Nanobody mutations at a strand and helix surface of riboflavin kinase

The target was a bacterial riboflavin kinase, the enzyme that phosphorylates riboflavin to make FMN. The site combined a strand, offering backbone groups and charged side chains, with a neighbouring hydrophobic helix surface. All structures and binding outcomes here were predictions, with no experiments behind them.

Target sequence: MKFSAHVISGTGKGKKLGFPTLNLEMSEVPEIEEGVYSCFARLGKGGIRVPAVMHFGSRPTLGTEPSCEVHILDHKIALPPQYLTVELADKIRDIRDFGTSEKLAEQLGKDTEAARAMLCVSC

Starting nanobody: QVQLQESGGGLVQAGGSLRLSCAASGSSFRILRMGWYRQAPGKEREFVAGINLVGTTYYADSVKGRFTISRDNAKNTVYLQMNSLKPEDTAVYYCAVRDNSRPGGLRFDGGSFQYWGQGTQVTVSS

Folding the sequences together gives this model.
Amino acid sequence: MKFSAHVISGTGKGKKLGFPTLNLEMSEVPEIEEGVYSCFARLGKGGIRVPAVMHFGSRPTLGTEPSCEVHILDHKIALPPQYLTVELADKIRDIRDFGTSEKLAEQLGKDTEAARAMLCVSC
Amino acid sequence: QVQLQESGGGLVQAGGSLRLSCAASGSSFRILRMGWYRQAPGKEREFVAGINLVGTTYYADSVKGRFTISRDNAKNTVYLQMNSLKPEDTAVYYCAVRDNSRPGGLRFDGGSFQYWGQGTQVTVSS
């Protein structure tokens, strides 16, 4: 599944945990199950295609409203693009409450490693 | 080309247990999802259970609490522990897998899997 959505302002909570995200306009995300997904993201028109993790839904550990957030793997974004094109690959896990932000951060690290393992197609 | 070898089917009395196994071999790619489907005579193939690379599991409502799926990533093998078997569980059970050769499905239904086993018969007598 492949879709494009505009990048919007977020809360910055992922960045504080060491996992900065690009937030997507929810009305432009297709109807899929909430969850954490491995994906590829293309940064704007003609941009590079990079591995990423997409979080779609709430983050109960942080008490946030539902959102769609994309964490780019191993690449820093100097200037956020106006939109992303997302190519979903596989579901990593369901949304869960991890109790503490420290345990959430540990899980976000595991999600990143899972995405690397899942996305190694034609690499 | 992925090859799937199923085992563990057979005849069992109601209330009994069976353990199915399916080993995947021959893939140049990582096996992402492994699962079990079943088909009773005259019925459509239905999802039973699935497990992804990181151990996230999914079950059909009809088997929740009775069946347990697991996998051994080193052996590329998926298992289905079937407890409290009922005559309604009688079917041919198919192993199914998906590798990472292409971007793909976000669901455990039949559209998400690329390779299918030949099936193993499970018969539950009353």
């Amino acid at each position: 599944m492949k879709f494009s959505a505009h990048v919007i302002s977020g809360t910055g909570k992922g960045k504080k945990l060491g996992f900065p995200t690009l937030n997507l306009e929810m009305s432009e995300v297709p109807e899929i199950e909430e969850g954490v997904y491995s994906c590829f993201a293309r940064l704007g028109k003609g941009g590079i295609r990079v591995p990423a993790v997409m979080h779609f839904g709430s983050r109960p550990t942080l008490g946030t409203e539902p959102s769609c957030e994309v964490h780019i793997l191993d690449h820093k974004i100097a200037l956020p693009p106006q939109y992303l094109t997302v190519e979903l690959a596989d579901k990593i896990r369901d949304i869960r409450d991890f109790g503490t932000s420290e345990k959430l951060a540990e899980q976000l690290g595991k999600d990143t490693e899972a995405a690397r393992a899942m996305l190694c197609v034609s690499c | 080309q992925v090859q799937l070898q199923e085992s563990g089917g057979g005849l069992v009395q109601a209330g009994g247990s069976l353990r199915l196994s399916c080993a995947a071999s021959g893939s140049s790619f990582r096996i992402l999802r492994m699962g079990w489907y079943r088909q009773a005579p005259g019925k459509e193939r239905e999802f039973v259970a699935g497990i992804n690379l990181v151990g996230t599991t999914y079950y059909a409502d009809s088997v929740k609490g009775r069946f347990t799926i697991s996998r051994d990533n080193a052996k590329n093998t998926v298992y289905l522990q079937m407890n409290s078997l009922k005559p309604e569980d009688t079917a041919v059970y198919y192993c199914a897998v998906r590798d990472n050769s292409r971007p793909g499905g976000l669901r455990f239904d039949g559209g998400s899997f690329q390779y299918w086993g030949q099936g193993t018969q499970v018969t539950v007598s009353s």

Residues were numbered sequentially along each chain, without an antibody scheme. In the starting binder, Arg33 of CDR1 formed a salt bridge with target Asp90, while Asn52 and Thr56 of CDR2 hydrogen-bonded to the strand backbone. Binder Arg30, Leu32, Leu53 and Val54 lay against the helix, and Leu106 of CDR3 met target Tyr37, Leu88 and Asp90.

In step 1, F29Y+S101R+P103I was built from this initial working design and was predicted to be much the weaker binder. Binder Phe29 and Ser101 had made no stable contact, and Pro103 only grazed target Glu87 and Leu88. The variant could not be placed reliably, which these sparse contacts did not explain.

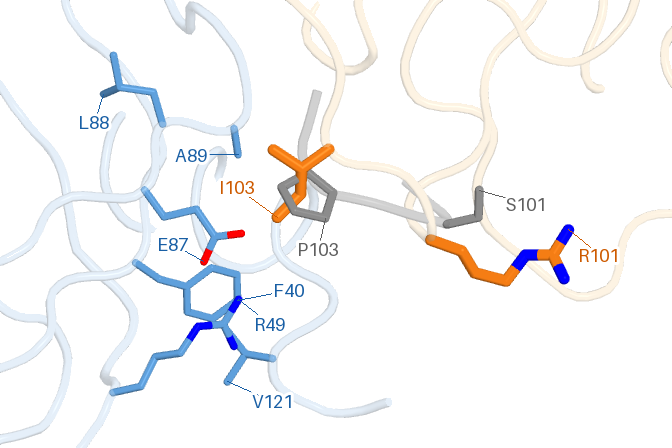
P103I and S101R near target Phe40, Glu87 and Leu88, with old side chains gray, new ones orange and target residues blue. Here and below, any dashes link polar atoms that lie close in one sampled model; only those that persist from model to model count as bonds in the text.

In step 2, according to the model, R33E+R102W probably impaired recognition severely. Binder Arg102 had no steady partner, but Arg33 had paired with target Asp90. Reversing that charge plausibly introduced repulsion, although no dependable complex emerged to show it.

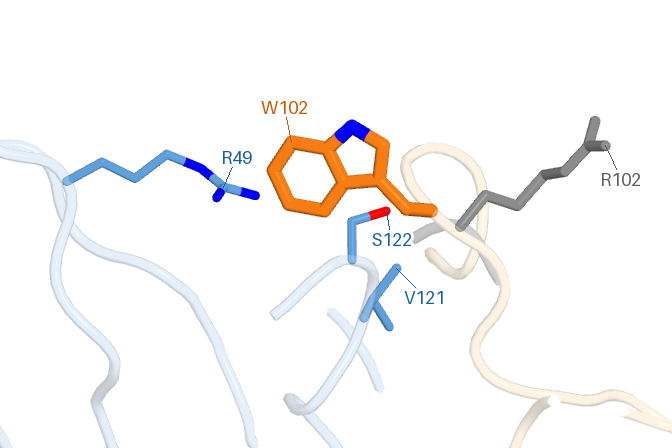
R102W overlaid on the earlier pose, near target Arg49, Val121 and Ser122.

Step 3, R30M+L53M, was flagged for a large predicted affinity loss. Both original binder residues had rested on target Ala117. The flexible methionines removed a charge and a branched side chain, and the binding mode became uncertain for no evident reason.

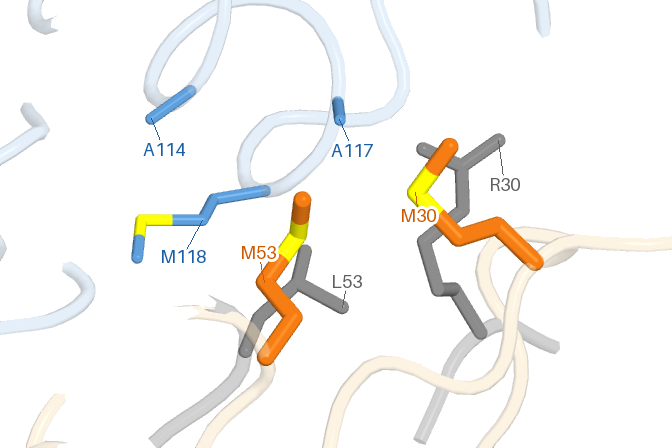
L53M and R30M beside target Ala114, Ala117 and Met118.

In step 4, Y58W+N100D was set against the working design, and its computed binding was superior. In CDR2, Tyr58 had only brushed target Lys91, whereas Trp58 packed against Lys91, Arg93 and Asp94 and hydrogen-bonded to Asp94. The broader indole probably suited the long aliphatic stems of lysine and arginine. In CDR3, Asp100 gave up the faint contacts of Asn100 with target Ala117, Met118 and Cys120. The pose also shifted, bringing binder Arg30 to target Met118 and Cys120 and loosening binder Leu32 and Leu53 from the helix. Neither mutation was tested alone, and both were carried forward.

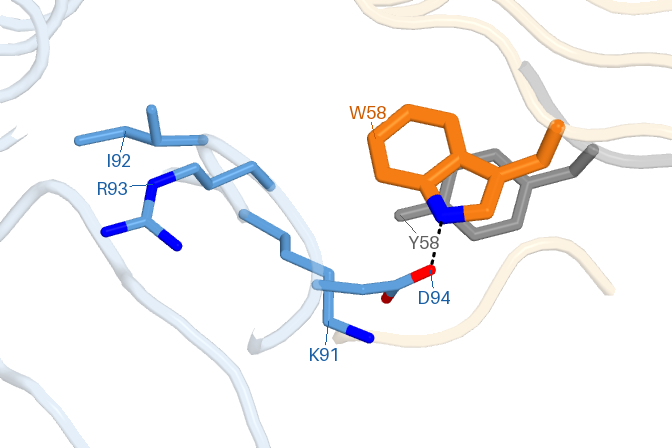
Y58W beside target Lys91, Arg93 and Asp94.

In step 5, P103V was made from the new working design and was predicted to be much the stronger binder. Pro103 of CDR3 had skimmed target Met1, Glu87 and Leu88, while valine settled against Phe40 and Ala89. Its branched side chain probably fitted this hydrophobic patch better, and removing proline may have freed the loop. Binder Phe108 also replaced Leu106 against target Tyr37. Val103 joined the working design.

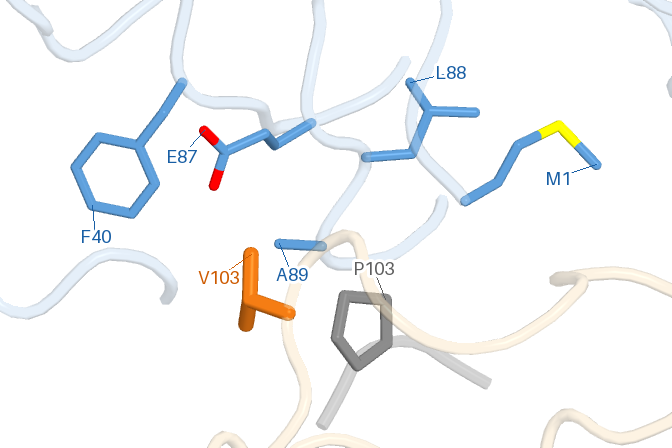
P103V near target Phe40, Glu87 and Ala89.

In step 6, the model indicated that R30G+L32Y+R33M probably weakened recognition greatly. These CDR1 positions had supplied hydrogen bonds to the backbone of target Ala117 and Met118, packing against Met118 and Cys120, and the Asp90 salt bridge. Neither glycine nor methionine could reproduce arginine's polar contacts, a possible reason why no reliable pose remained.

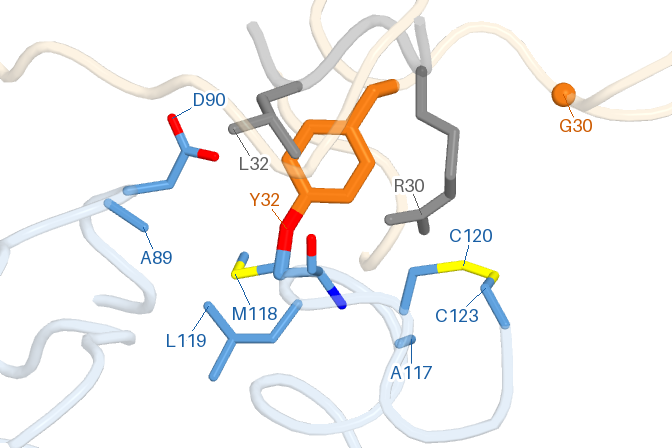
L32Y and R30G near target Ala117, Met118 and Cys120.

Step 7, R33A+G104P+D109Y, was flagged for a steep fall in predicted affinity. Alanine removed the charge facing target Asp90, and proline constrained the CDR3 backbone where Gly104 had hydrogen-bonded to target Lys2 and Leu88. Either could account for the unresolved complex. Binder Asp109 had lacked a lasting contact.

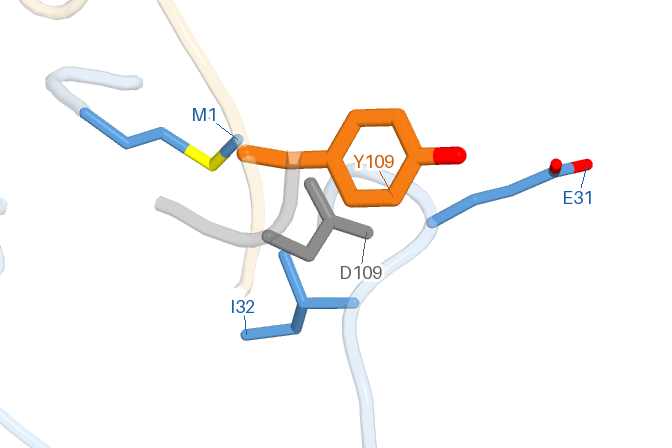
D109Y overlaid on the earlier pose, near target Met1, Glu31 and Ile32.

In step 8, N52E+L106F was compared with the working design, and its modelled binding was far inferior. Binder Asn52 had hydrogen-bonded to the backbone of target Lys91 and Ile92, and the Leu106 backbone to that of target Met1. Glutamate, longer and lacking an amide donor, may have mismatched the strand, but the variant's placement was uncertain.

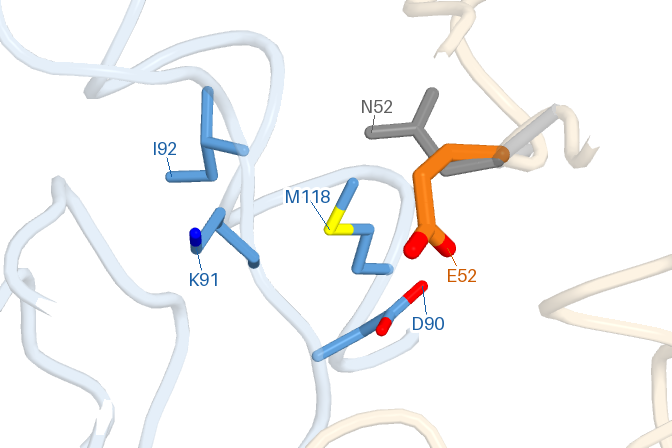
N52E overlaid on the earlier pose, near target Lys91, Ile92 and Met118.

The step 9 variant, N52D+L53F+D109Y, was predicted to be a much weaker binder. Aspartate kept the size of binder Asn52 but lost its donor, while phenylalanine added bulk where Leu53 had met target Met118. Binder Asp109 had no regular partner. No clear pose emerged, again consistent with a need for the amide.

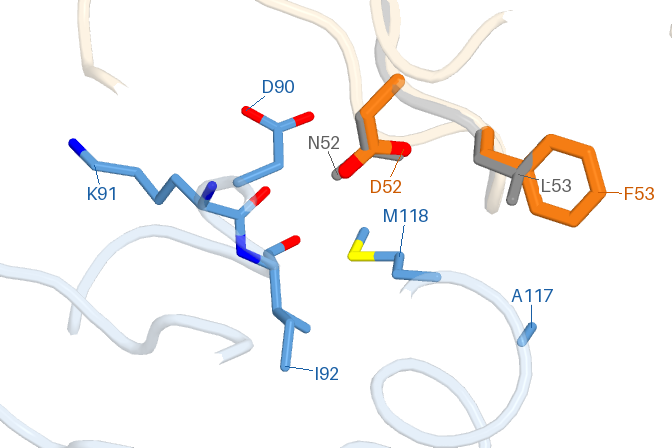
N52D and L53F overlaid on the earlier pose, near target Lys91, Ile92 and Met118.

In step 10, by the model's estimate, R102N+V103I+F108L probably enhanced recognition. Within CDR3, Ile103 retained valine's contacts with target Phe40 and Ala89 and also reached Glu87. Leu108 kept target Met1 and Tyr37 but exchanged Asp90 for Leu88, plausibly a better partner for a nonpolar side chain. Position 102 had no steady contact before or after. All three mutations entered the working design, with their separate contributions unknown.

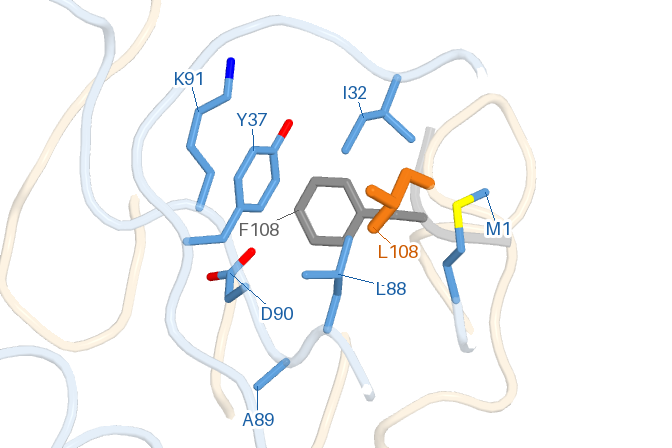
F108L among target Met1, Tyr37, Leu88 and Asp90.

Step 11, L53Q+T56I+G104N, was flagged for a large expected loss of affinity. Glutamine put a polar group where binder Leu53 had touched target Met118, and isoleucine removed the Thr56 hydroxyl available to the target Ile92 backbone. Asparagine added a side chain where Gly104 had bonded to target Met1, Lys2 and Leu88. Without a trustworthy pose, all remained possible causes.

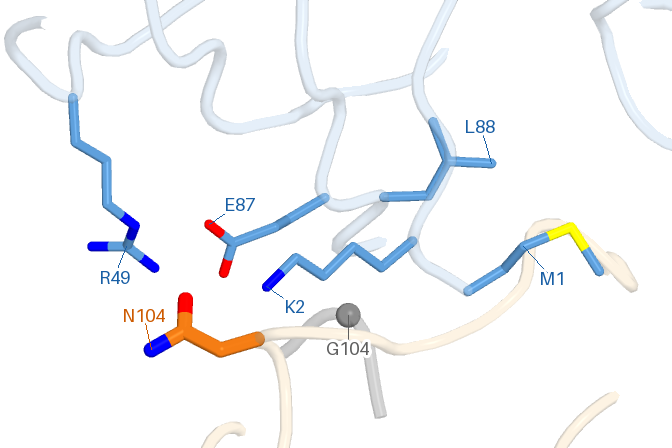
G104N overlaid on the earlier pose, near target Met1, Lys2 and Leu88.

In step 12, R33N+G104L was set against the working design, and its predicted binding was far inferior. Short, neutral asparagine could not replace the salt bridge from binder Arg33 to target Asp90, and leucine may have crowded the backbone pairing of Gly104. The complex was poorly defined.

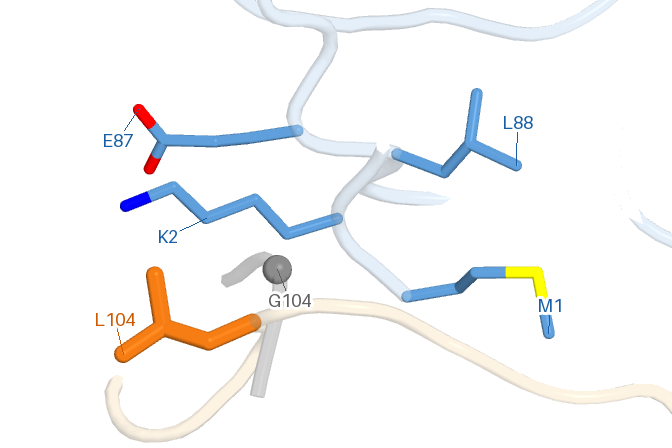
G104L overlaid on the earlier pose, near target Lys2, Glu87 and Leu88.

In step 13, L32I+N52W was built and was computed to bind much more weakly. Binder Leu32 had lain against target Ala89 and Met118, and Asn52 had linked the strand backbone with Met118. Tryptophan was perhaps too large for that space, though no secure pose confirmed this.

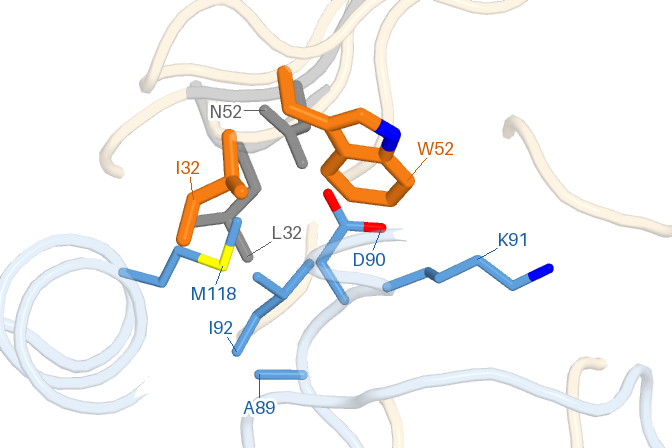
N52W and L32I overlaid on the earlier pose, near target Ala89, Lys91 and Met118.

In step 14, according to the model, G104T+L108T probably impaired recognition. Binder Thr104 packed against target Phe40, Glu87 and Leu88 and kept the backbone bond to Met1, but lost those to Lys2 and Leu88. Binder Ile103 lost target Phe40, and the smaller, polar Thr108 left target Met1, Tyr37 and Leu88 for Ile32. The new packing apparently did not compensate, and the working design stood.

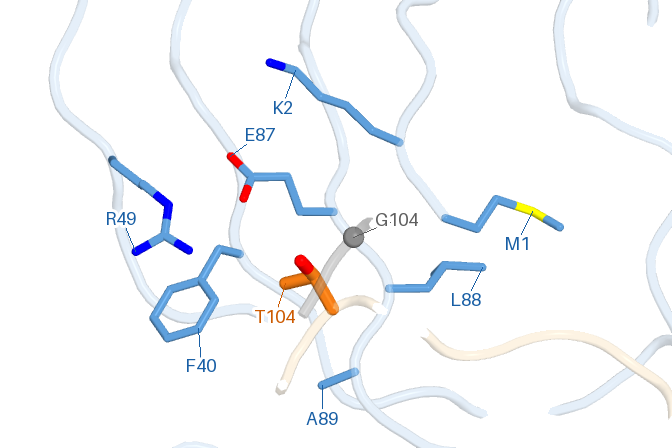
G104T near target Met1, Phe40, Glu87 and Leu88.

Step 15, G104D, was flagged for a large predicted drop in affinity. This mutation alone left the nanobody without a reliable placement. Glycine probably allowed the close backbone approach to target Met1, Lys2 and Leu88, and aspartate may also have been repelled by target Glu87.

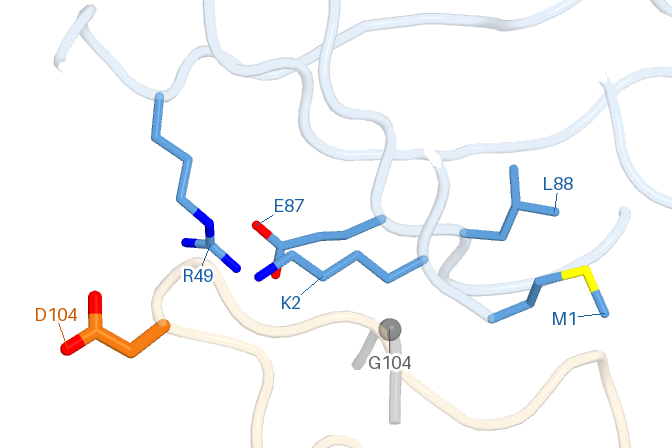
G104D overlaid on the earlier pose, near target Lys2, Glu87 and Leu88.

In step 16, V54I+R98V+G104W was compared with the working design, and its computed binding was far inferior. Binder Val54 had touched target Ala114, and Arg98 of CDR3 had bonded to the target Ala89 backbone and paired with Asp90. Losing that charge or adding an indole at position 104 could each explain the lack of a settled pose.

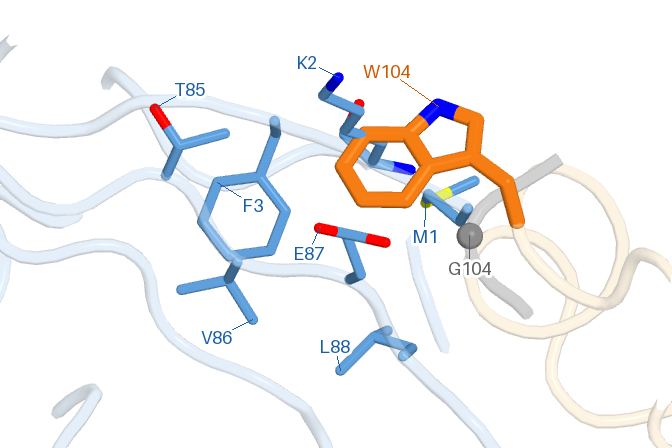
G104W overlaid on the earlier pose, near target Lys2, Phe3 and Leu88.

The step 17 variant, I103L+L108F, was predicted to be the weaker binder. Binder Leu103 kept target Phe40 and Ala89 and gained a backbone bond to Met1, but lost Glu87. Phe108 retained leucine's partners and again touched target Asp90. Side-chain shape may have mattered, but these modest differences did not clearly explain the result.

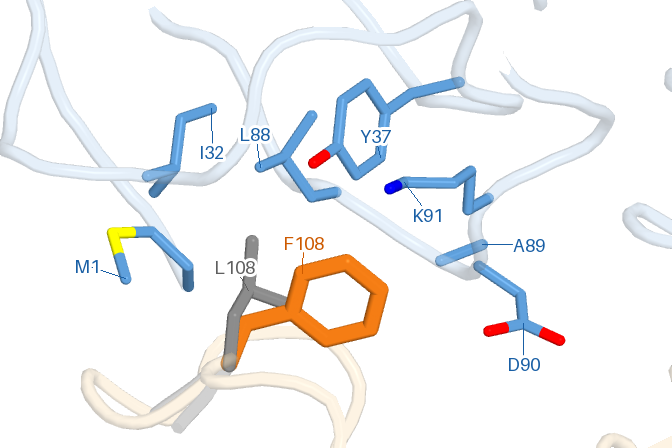
L108F among target Met1, Tyr37, Leu88 and Asp90.

The best design overall came from step 10. It carried Y58W+N100D+R102N+P103I+F108L and was predicted to bind far better than the start, with a confidently modelled interface.

Final nanobody: QVQLQESGGGLVQAGGSLRLSCAASGSSFRILRMGWYRQAPGKEREFVAGINLVGTTWYADSVKGRFTISRDNAKNTVYLQMNSLKPEDTAVYYCAVRDDSNIGGLRLDGGSFQYWGQGTQVTVSS

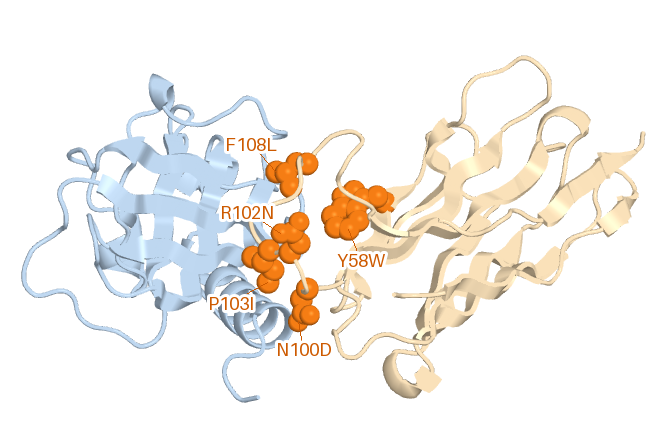
The final complex, with the target pale blue, the binder pale orange and side chains that differ from the start as orange spheres.

Overall, the predictions favored polar contacts along the target strand, flanked by hydrophobic packing. Binder Arg33 and Arg98 supplied positive charge to target Asp90, and the small polar Asn52 and Thr56 bonded to the strand backbone. Aliphatic Leu32, Leu53 and Val54 covered the target helix, with Arg30 at its end. The favored binder also had tryptophan at 58 against target Lys91 and Arg93, a beta-branched hydrophobic residue at 103 against target Phe40 and Ala89, and leucine at 108 beside target Tyr37. The predictions argued against replacing Gly104, removing the arginines facing target Asp90, or putting acidic or bulky residues at 52, although among these only a change at 104 was tested alone.